Substitutions at a nanobody's interface with a NIPSNAP family protein

The target is a NIPSNAP family protein from a Rhodospirillaceae bacterium: MIYEERIYTIQPGKMVEYLKNYEELGLPVQKEVLGRLVGFWHTEVGGLNKVVHIWGYDSLDDRLEKRQILASHPDWPTYLDVALPLIIEQENRVLIPASFSPLK

The starting binder is a 113-residue nanobody: QVQLQESGGGLVQAGGSLRLSCAASGNVDILDLMGWYRQAPGKEREFVAAIRGSGRTFYADSVKGRFTISRDNAKNTVYLQMNSLKPEDTAVYYCASFDDGYWGQGTQVTVSS

Predicted structure:
């Protein structure tokens, strides 16, 4: 199992709007297509205005296939229309669990 | 493993046009949603435009009708045609991959009145 961490910086003052749009429009599509949401958080202390979400995949090939299905999903552009203007920075990384991790 | 290189910035008078280019190199097969952000001095970074490999486009309201994003998939290059430029468009423009968080180093666009 591999994991992808995605970190987005949201426009100051727009976190509530971003989370509402994601819950209503983005999350249903991602749950259908990706299926393995480990968690979704937003910052309380430290680097403000960030969301952090982690997804699990069987492999890099599994990730590529599922991301292509997500990209072609007919409802995904509706979410992108309202989400892209609120996201001012994004980064990601693919993680390999250590042998002692609770998630392997 | 992906590098993004912007070009085409410069100084232009209000009402003028510029065309920005963003060339991607490295592991480019994974890039689908690419586009542009901009940041003016003392302001927050803002979304400008994005385009998918399929050609579907997305625009910020402030640039609709004036800017056109396009891409050449064979060259792994995304273009931003900026027409009817205003002093408010003055910023550093960053090319970005929305899929995997790759960013260019930015190109300066300055629109004089």

All structures and binding effects described here are predictions, not measurements. Residues are numbered sequentially along each chain, not by an antibody scheme.

The site has a helical part and a strand part. The target's helices offer nonpolar surface at Leu64, Ala71, Pro77, Leu80, Leu84 and Pro85, among the charged Arg63, Arg67 and Asp81. Its strands contribute Ile88 and the polar Glu4, Arg6, Glu89, Gln90 and Asn92. The binder's CDR1 and CDR2 loops face the helices, CDR3 reaches the strands, and framework residues meet the stretch in between. Each design is made from and compared with the baseline, the best design so far.

Bearing the Gly101Arg substitution, the binder is predicted to bind the target far less strongly. This CDR3 glycine only grazes target Gln90 and Asn92. There may be no room for a long side chain, or the loop may need glycine's flexibility, but the variant cannot be placed reliably on the target, so the cause is uncertain.

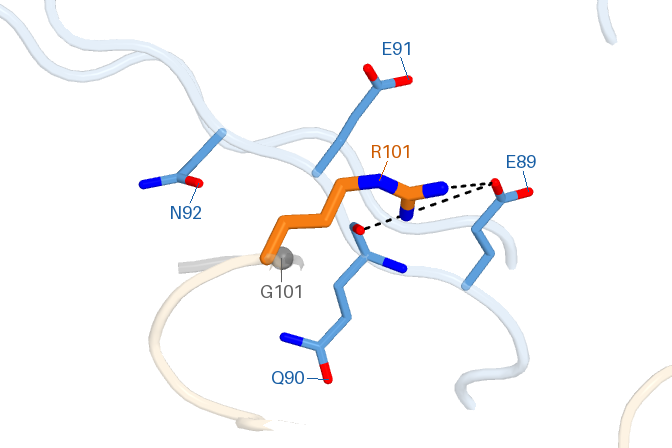
Gly101Arg is shown with the old residue in gray, the new one in orange, and target Glu89, Gln90, Glu91 and Asn92 in blue. The close-ups each come from a single predicted structure, whose polar contacts are dashed; the text goes by what most predictions agree on, which may be fewer bonds.

Phe58Tyr/Asp100Asn is a large predicted loss for binding. In the baseline, Phe58 of CDR2 lies against target Pro77, Leu80, Asp81 and Leu84, while Asp100 of CDR3 forms a salt bridge with target Arg63 and a hydrogen bond to Asn92. The design adds a hydroxyl at a largely nonpolar contact and removes the bridging charge. Either could hurt, and no dependable bound structure emerges to tell them apart.

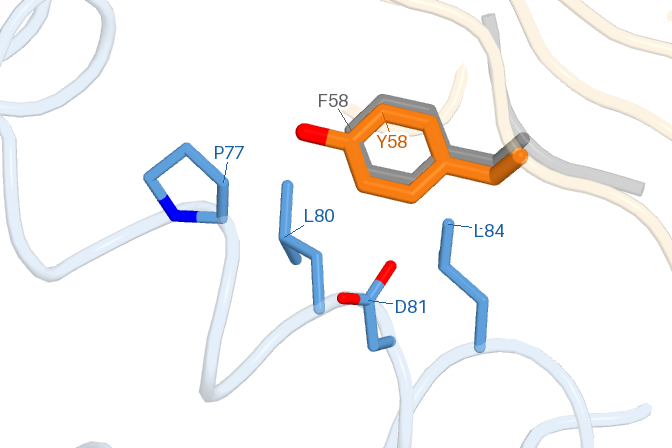
Phe58Tyr is shown with target Pro77, Leu80, Asp81 and Leu84.

For Phe98Tyr/Asp99Tyr, computed binding to the target is much lower. Both original CDR3 residues make backbone hydrogen bonds, Phe98 to target Arg6 and Gln90, and Asp99 to target Arg6 and Arg67. Bulkier side chains might keep that backbone from approaching, although the variant's position on the target is unresolved.

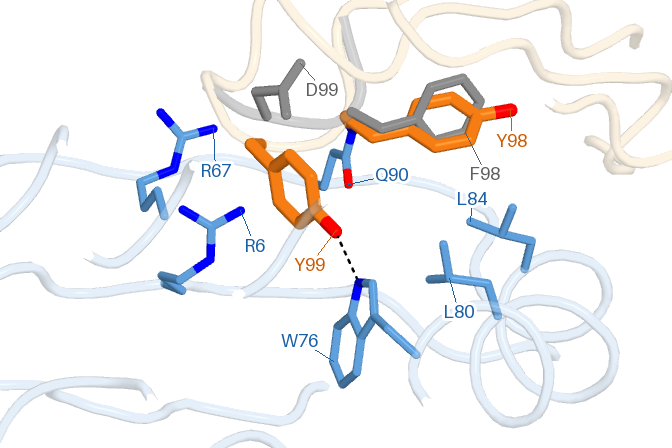
Phe98Tyr/Asp99Tyr is shown with target Arg6, Arg67, Leu84 and Gln90.

Introducing Asp99Ser/Gly101Val into the binder sharply decreases its predicted affinity. Again there is no trustworthy complex to inspect. Both replacements of Gly101 so far accompany large losses, which suggests that CDR3 needs glycine beside target Gln90 and Asn92, though the serine may contribute here. The starting sequence remains the baseline.

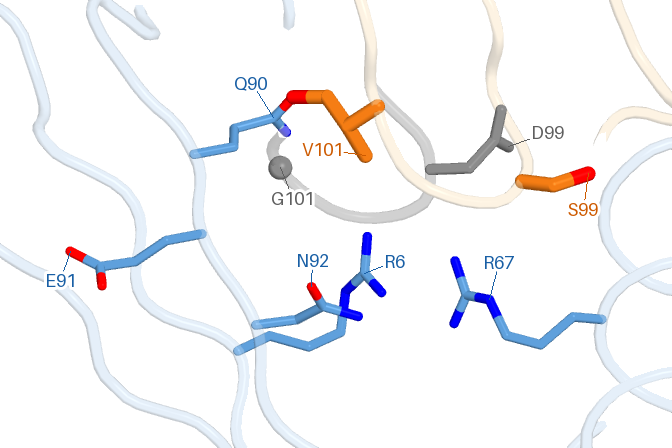
Asp99Ser/Gly101Val is shown with target Arg6, Arg67, Gln90 and Asn92.

Taken on its own, Leu33Ile appears to favor binding in the model. The CDR1 leucine rests on target Leu80 and Leu84, whereas isoleucine, which branches closer to the backbone, keeps only Leu80. Nearby, binder Arg52 gains contact with target Leu80, and binder Phe58 loses target Pro77. These exchanges do not clearly explain the gain. Ile33 enters the baseline.

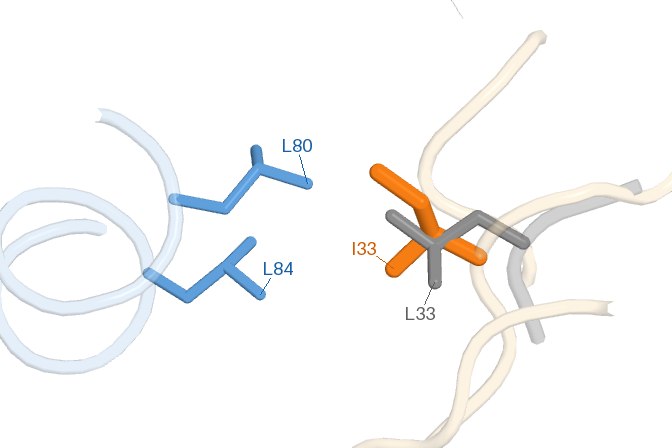
Leu33Ile is shown with target Leu80 and Leu84.

Relative to the baseline, Asp32Phe/Arg52Ile is predicted to make the nanobody a better binder. In CDR1, Asp32 touches only target Ala71, but phenylalanine spreads across target Leu64, Arg67, Gln68 and Ala71. An aromatic ring suits such a surface, since even arginine and glutamine have nonpolar stems. In CDR2, Ile52 gives up the arginine's packing and its hydrogen bond to the backbone of target Ala71, and binder Ile33 and Trp103 also lose contacts. The new ring plausibly outweighs these losses, though this design does not separate the two substitutions. Both are carried forward.

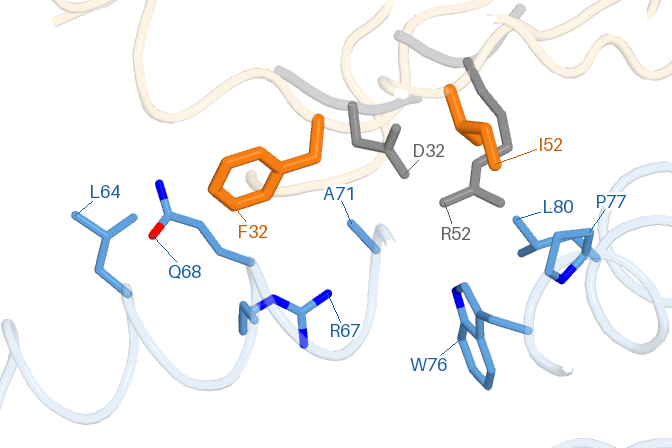
Asp32Phe/Arg52Ile is shown with target Leu64, Arg67, Gln68, Ala71 and Leu80.

With Phe32Asp/Phe98Leu, the binder is expected to bind less strongly. The restored aspartate makes no lasting contact with the helix that the ring covers. Leu98 loses the packing against target Leu84, and its backbone bonds to target Gln90 in place of Arg6. Nonpolar contact shrinks in both places, so either could be responsible, and neither substitution is kept.

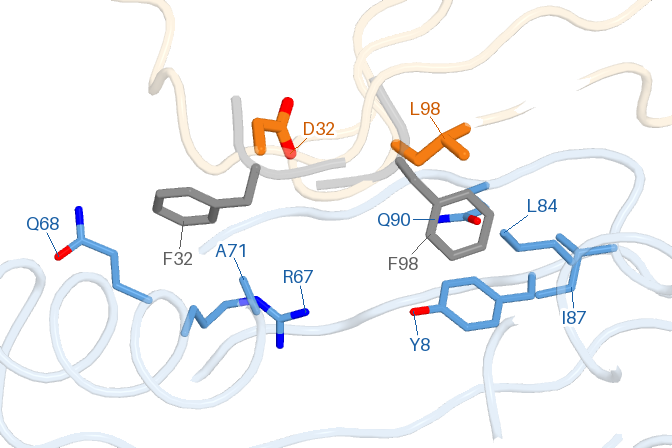
Phe32Asp/Phe98Leu is shown with target Arg67, Gln68, Ala71, Leu84 and Gln90.

Ile30Gly/Ile52Leu is a predicted gain for binding. Glycine gives up most of the contact between CDR1's Ile30 and target Leu64, and Leu52, like the isoleucine before it, only skims target Ala71, Pro77 and Leu80. The new packing lies elsewhere, between binder Phe98 and target Gln90 and between binder Trp103 and target Glu89. Perhaps the binder settles a little differently, as the local contacts offer no explanation. This design becomes the baseline.

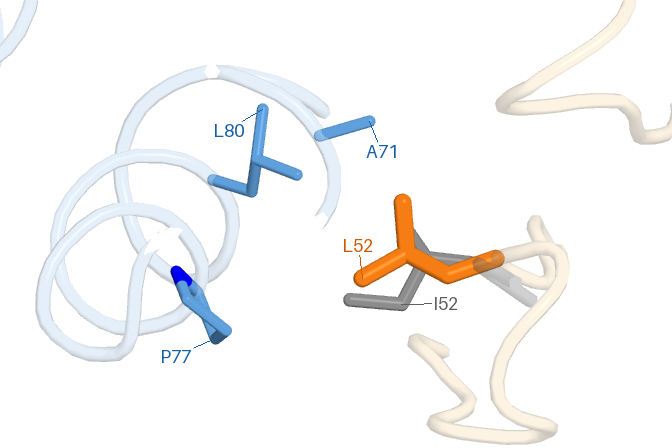
Ile52Leu is shown with target Ala71, Pro77 and Leu80.

For Phe98Leu alone, predicted binding is about steady. Leucine loses contact with target Leu84 but preserves the packing against target Gln90 and the backbone hydrogen bonds to Arg6 and Gln90. The ring therefore seems dispensable here, which points to Phe32Asp as the likelier cause of the earlier paired loss. The baseline keeps Phe98.

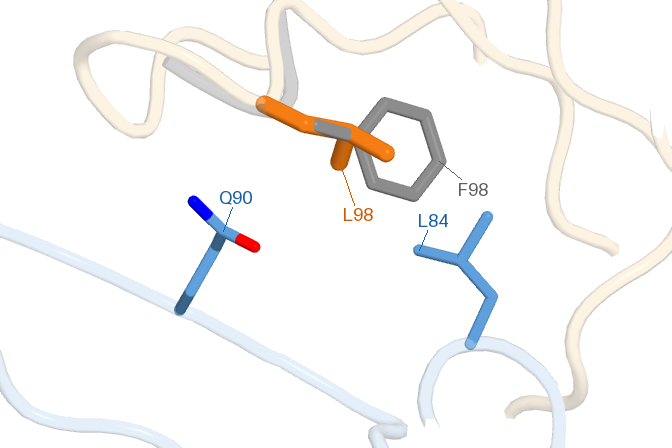
Phe98Leu is shown with target Leu84 and Gln90.

Introducing Asp99Pro decreases the binder's computed affinity. Proline retains the backbone bond to target Arg6 and adds packing against target Arg67, while binder Gly101 gains a backbone bond to target Asn92. However, neighboring Phe98 loses its hold on target Arg6 and Leu84. Proline restricts the backbone, so it may bend CDR3 in a way that costs more than the new contacts return. It is not kept.

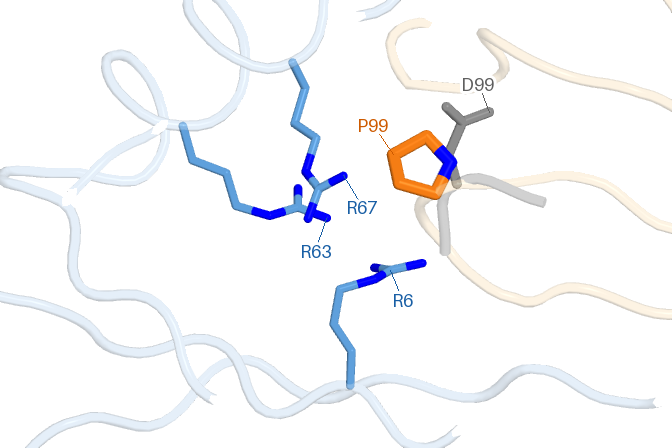
Asp99Pro is shown with target Arg6, Arg63 and Arg67.

Taken as a pair, Gly30Ser/Leu52Asp appears to disfavor binding in the model. Serine stays as marginal to target Leu64 as glycine, while Asp52 retains only a faint contact with target Ala71. Binder Arg56 trades its salt bridge with target Asp81 for a hydrogen bond to the backbone of target Ala71. A carboxylate may suit this nonpolar patch poorly and may divert the arginine, though a role for serine is not excluded. The baseline stands.

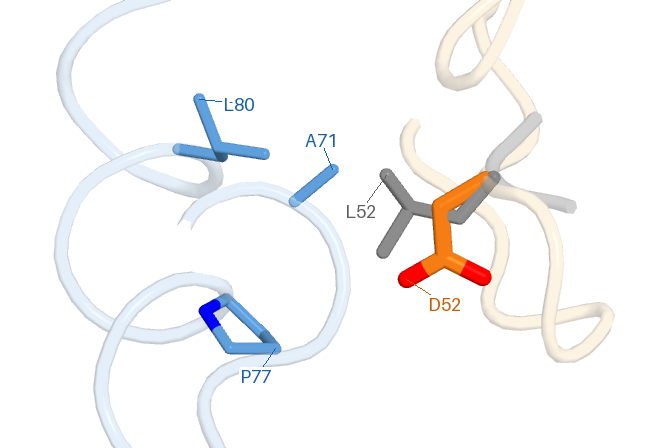
Leu52Asp is shown with target Ala71, Pro77 and Leu80.

Compared with the baseline, Leu52Glu/Phe98Leu gives a poorer predicted binder. Leu98 again loses target Leu84, but it is neutral alone in this same background, which implicates the glutamate. Glu52 sits loosely by target Ala71, Pro77 and Leu80, and the bridge from binder Arg56 to target Asp81 disappears again. Both acidic replacements thus accompany the same broken ion pair, and Leu52 stays.

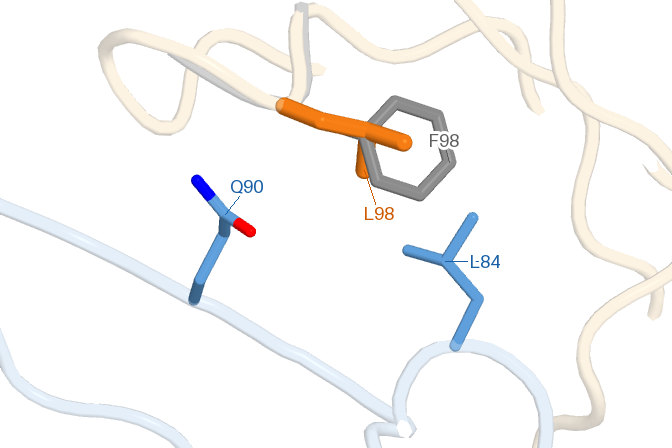
Phe98Leu is shown with target Leu84 and Gln90.

Bearing Phe58Tyr alone, the binder is predicted to bind less strongly. Both rings cover target Pro77, Leu80, Asp81 and Leu84, so the contacts do not account for the difference. One possibility is that the hydroxyl sheds water without finding a good hydrogen-bond partner. Phe58 is retained.

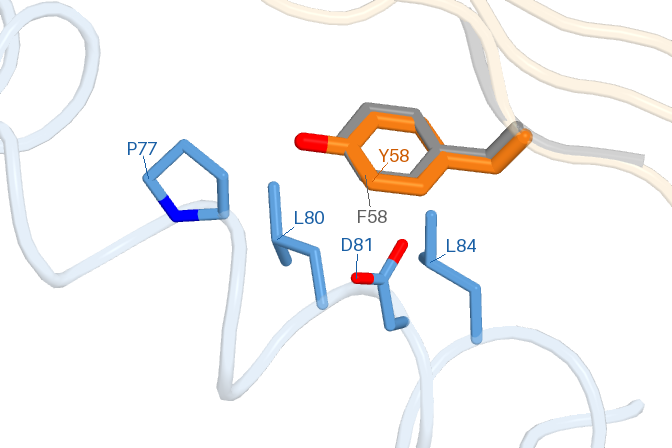
Phe58Tyr is shown with target Pro77, Leu80, Asp81 and Leu84.

Val28Thr/Ile33Leu is a computed gain for binding. Neither residue at CDR1 position 28 makes a persistent target contact. Ile33 by now only brushes target Leu80 and Leu84, and leucine restores packing against both, although binder Phe98 loses its packing against target Gln90. This reverses an earlier favorable substitution, perhaps because binder positions 30, 32 and 52 have since changed, but an indirect effect of Thr28 is also possible. Both substitutions join the baseline.

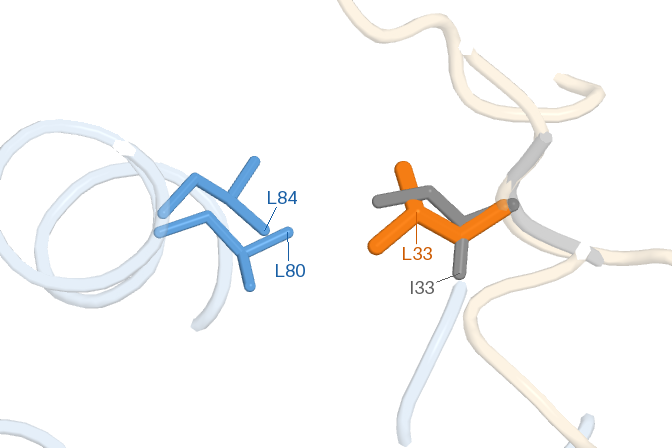
Ile33Leu is shown with target Leu80 and Leu84.

For Leu52Ile/Asp99Glu, modelled binding is lower. In this baseline Leu52 sits against target Ala71 and Leu80. Isoleucine scarcely reaches them, and binder Leu33 also loses target Leu84. Glu99 keeps the backbone bond to target Arg6, so the visible change is looser nonpolar packing, although the longer acid may carry its own cost. The pair is dropped.

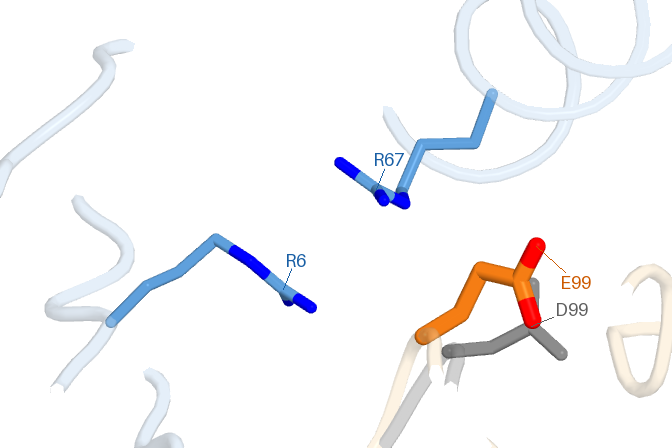
Asp99Glu is shown with target Arg6 and Arg67.

Introducing Phe32Trp/Asp100Arg lowers the expected affinity. Tryptophan covers the same target residues as phenylalanine. Arg100, however, loses the salt bridge to target Arg63 and the hydrogen bond to target Asn92, and binder Phe98 loses its backbone bond to target Gln90. The charge reversal is the more evident suspect, even though it removes an acid from beside target Glu4. Neither substitution is kept.

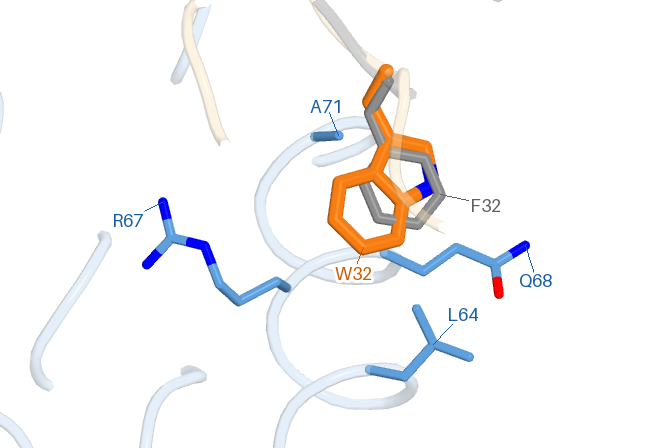
Phe32Trp is shown with target Leu64, Arg67, Gln68 and Ala71.

Taken together, Leu33Trp/Ala50Leu appears to strongly disfavor binding in the model. Trp33 leaves target Leu80 and Leu84 for Leu70, Ala71 and Trp76, while Leu50 in CDR2 presses on target Leu84, which alanine hardly reaches. Meanwhile binder Phe32 loses target Ala71, framework Phe47 loses target Pro85, and binder Arg56 loses its bridge to target Asp81. Such scattered losses suggest that the added bulk displaces the binder. The baseline is unchanged.

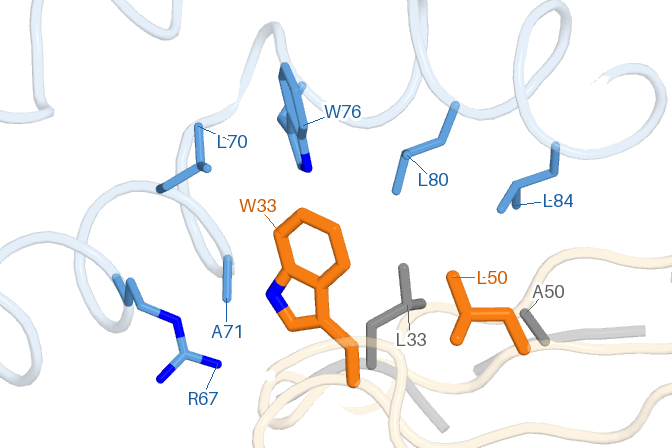
Leu33Trp/Ala50Leu is shown with target Leu70, Ala71, Trp76, Leu80 and Leu84.

Relative to the baseline, Ser97Tyr/Asp100Leu is predicted to make the nanobody a poorer binder. In CDR3, Tyr97 loses the serine's slight contact with target Gln90, and Leu100 cannot reproduce the aspartate's polar bonds to target Arg63 and Asn92. As in the Arg100 design, binder Phe98 loses its backbone bond to target Gln90, so Asp100 may also help position the loop. The pair is set aside.

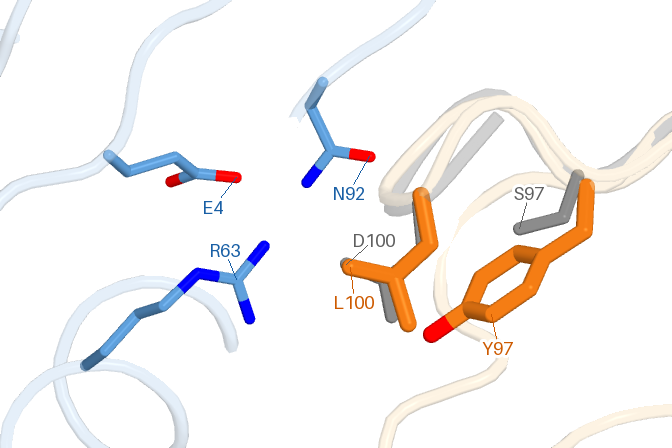
Ser97Tyr/Asp100Leu is shown with target Glu4, Arg63 and Asn92.

With Gly30Val/Phe58Leu, the binder is predicted to bind far less strongly. Valine gains packing against target Leu64, but Leu58 keeps only target Leu80 and Asp81, giving up Pro77 and Leu84. Binder Leu52 also loses target Leu80. Leucine probably cannot span the helix as the flat ring does, although valine could also constrain CDR1. The baseline stays.

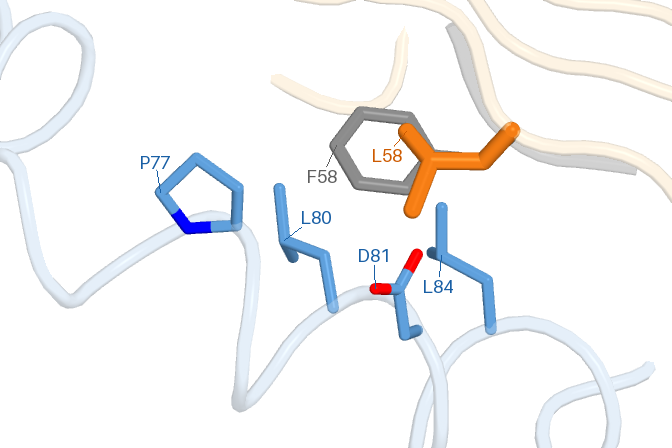
Phe58Leu is shown with target Pro77, Leu80, Asp81 and Leu84.

The best design overall carries Val28Thr/Ile30Gly/Asp32Phe/Arg52Leu, with position 33 back at leucine: QVQLQESGGGLVQAGGSLRLSCAASGNTDGLFLMGWYRQAPGKEREFVAAILGSGRTFYADSVKGRFTISRDNAKNTVYLQMNSLKPEDTAVYYCASFDDGYWGQGTQVTVSS

It is predicted to bind far better than the starting nanobody, and its interface is modelled with confidence.

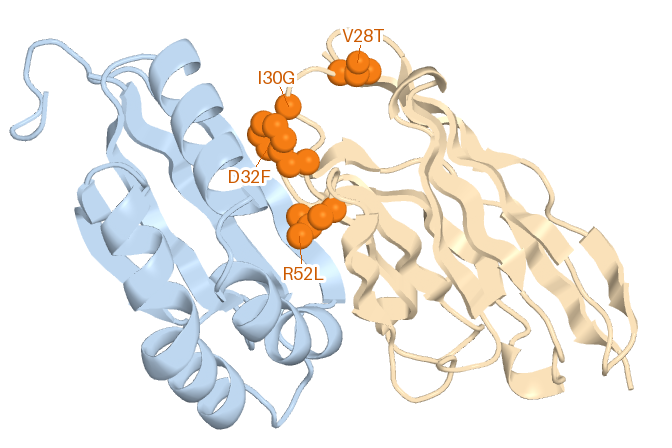
The final complex is shown with the target in pale blue, the binder in pale orange, and side chains that differ from the start as orange spheres.

Against this target, the predictions favor well-fitted nonpolar side chains over the helices. Binder Phe32 covers target Leu64, Arg67, Gln68 and Ala71, and binder Phe58 spans target Pro77 to Leu84. Leucines at binder positions 33 and 52 meet around target Leu80, though the choice between leucine and isoleucine at 33 may depend on its neighbors. Framework Tyr37 and Phe47 extend the interface to target Ile88 and Pro85, and binder Arg56 pairs with target Asp81.

At the strands, the predictions favor preserving CDR3's backbone hydrogen bonds to target Arg6 and Gln90, with phenylalanine or leucine at binder position 98, aspartate at 99, an aspartate at 100 to pair with target Arg63, and glycine at 101. They disfavor tyrosine at 58, proline at 99 and arginine at 101. On the less direct evidence of paired substitutions, they also favor keeping glycine at 30 and avoiding acids at 32 or 52, leucine at 58, added bulk at 33 and 50 together, and loss of the negative charge at 100.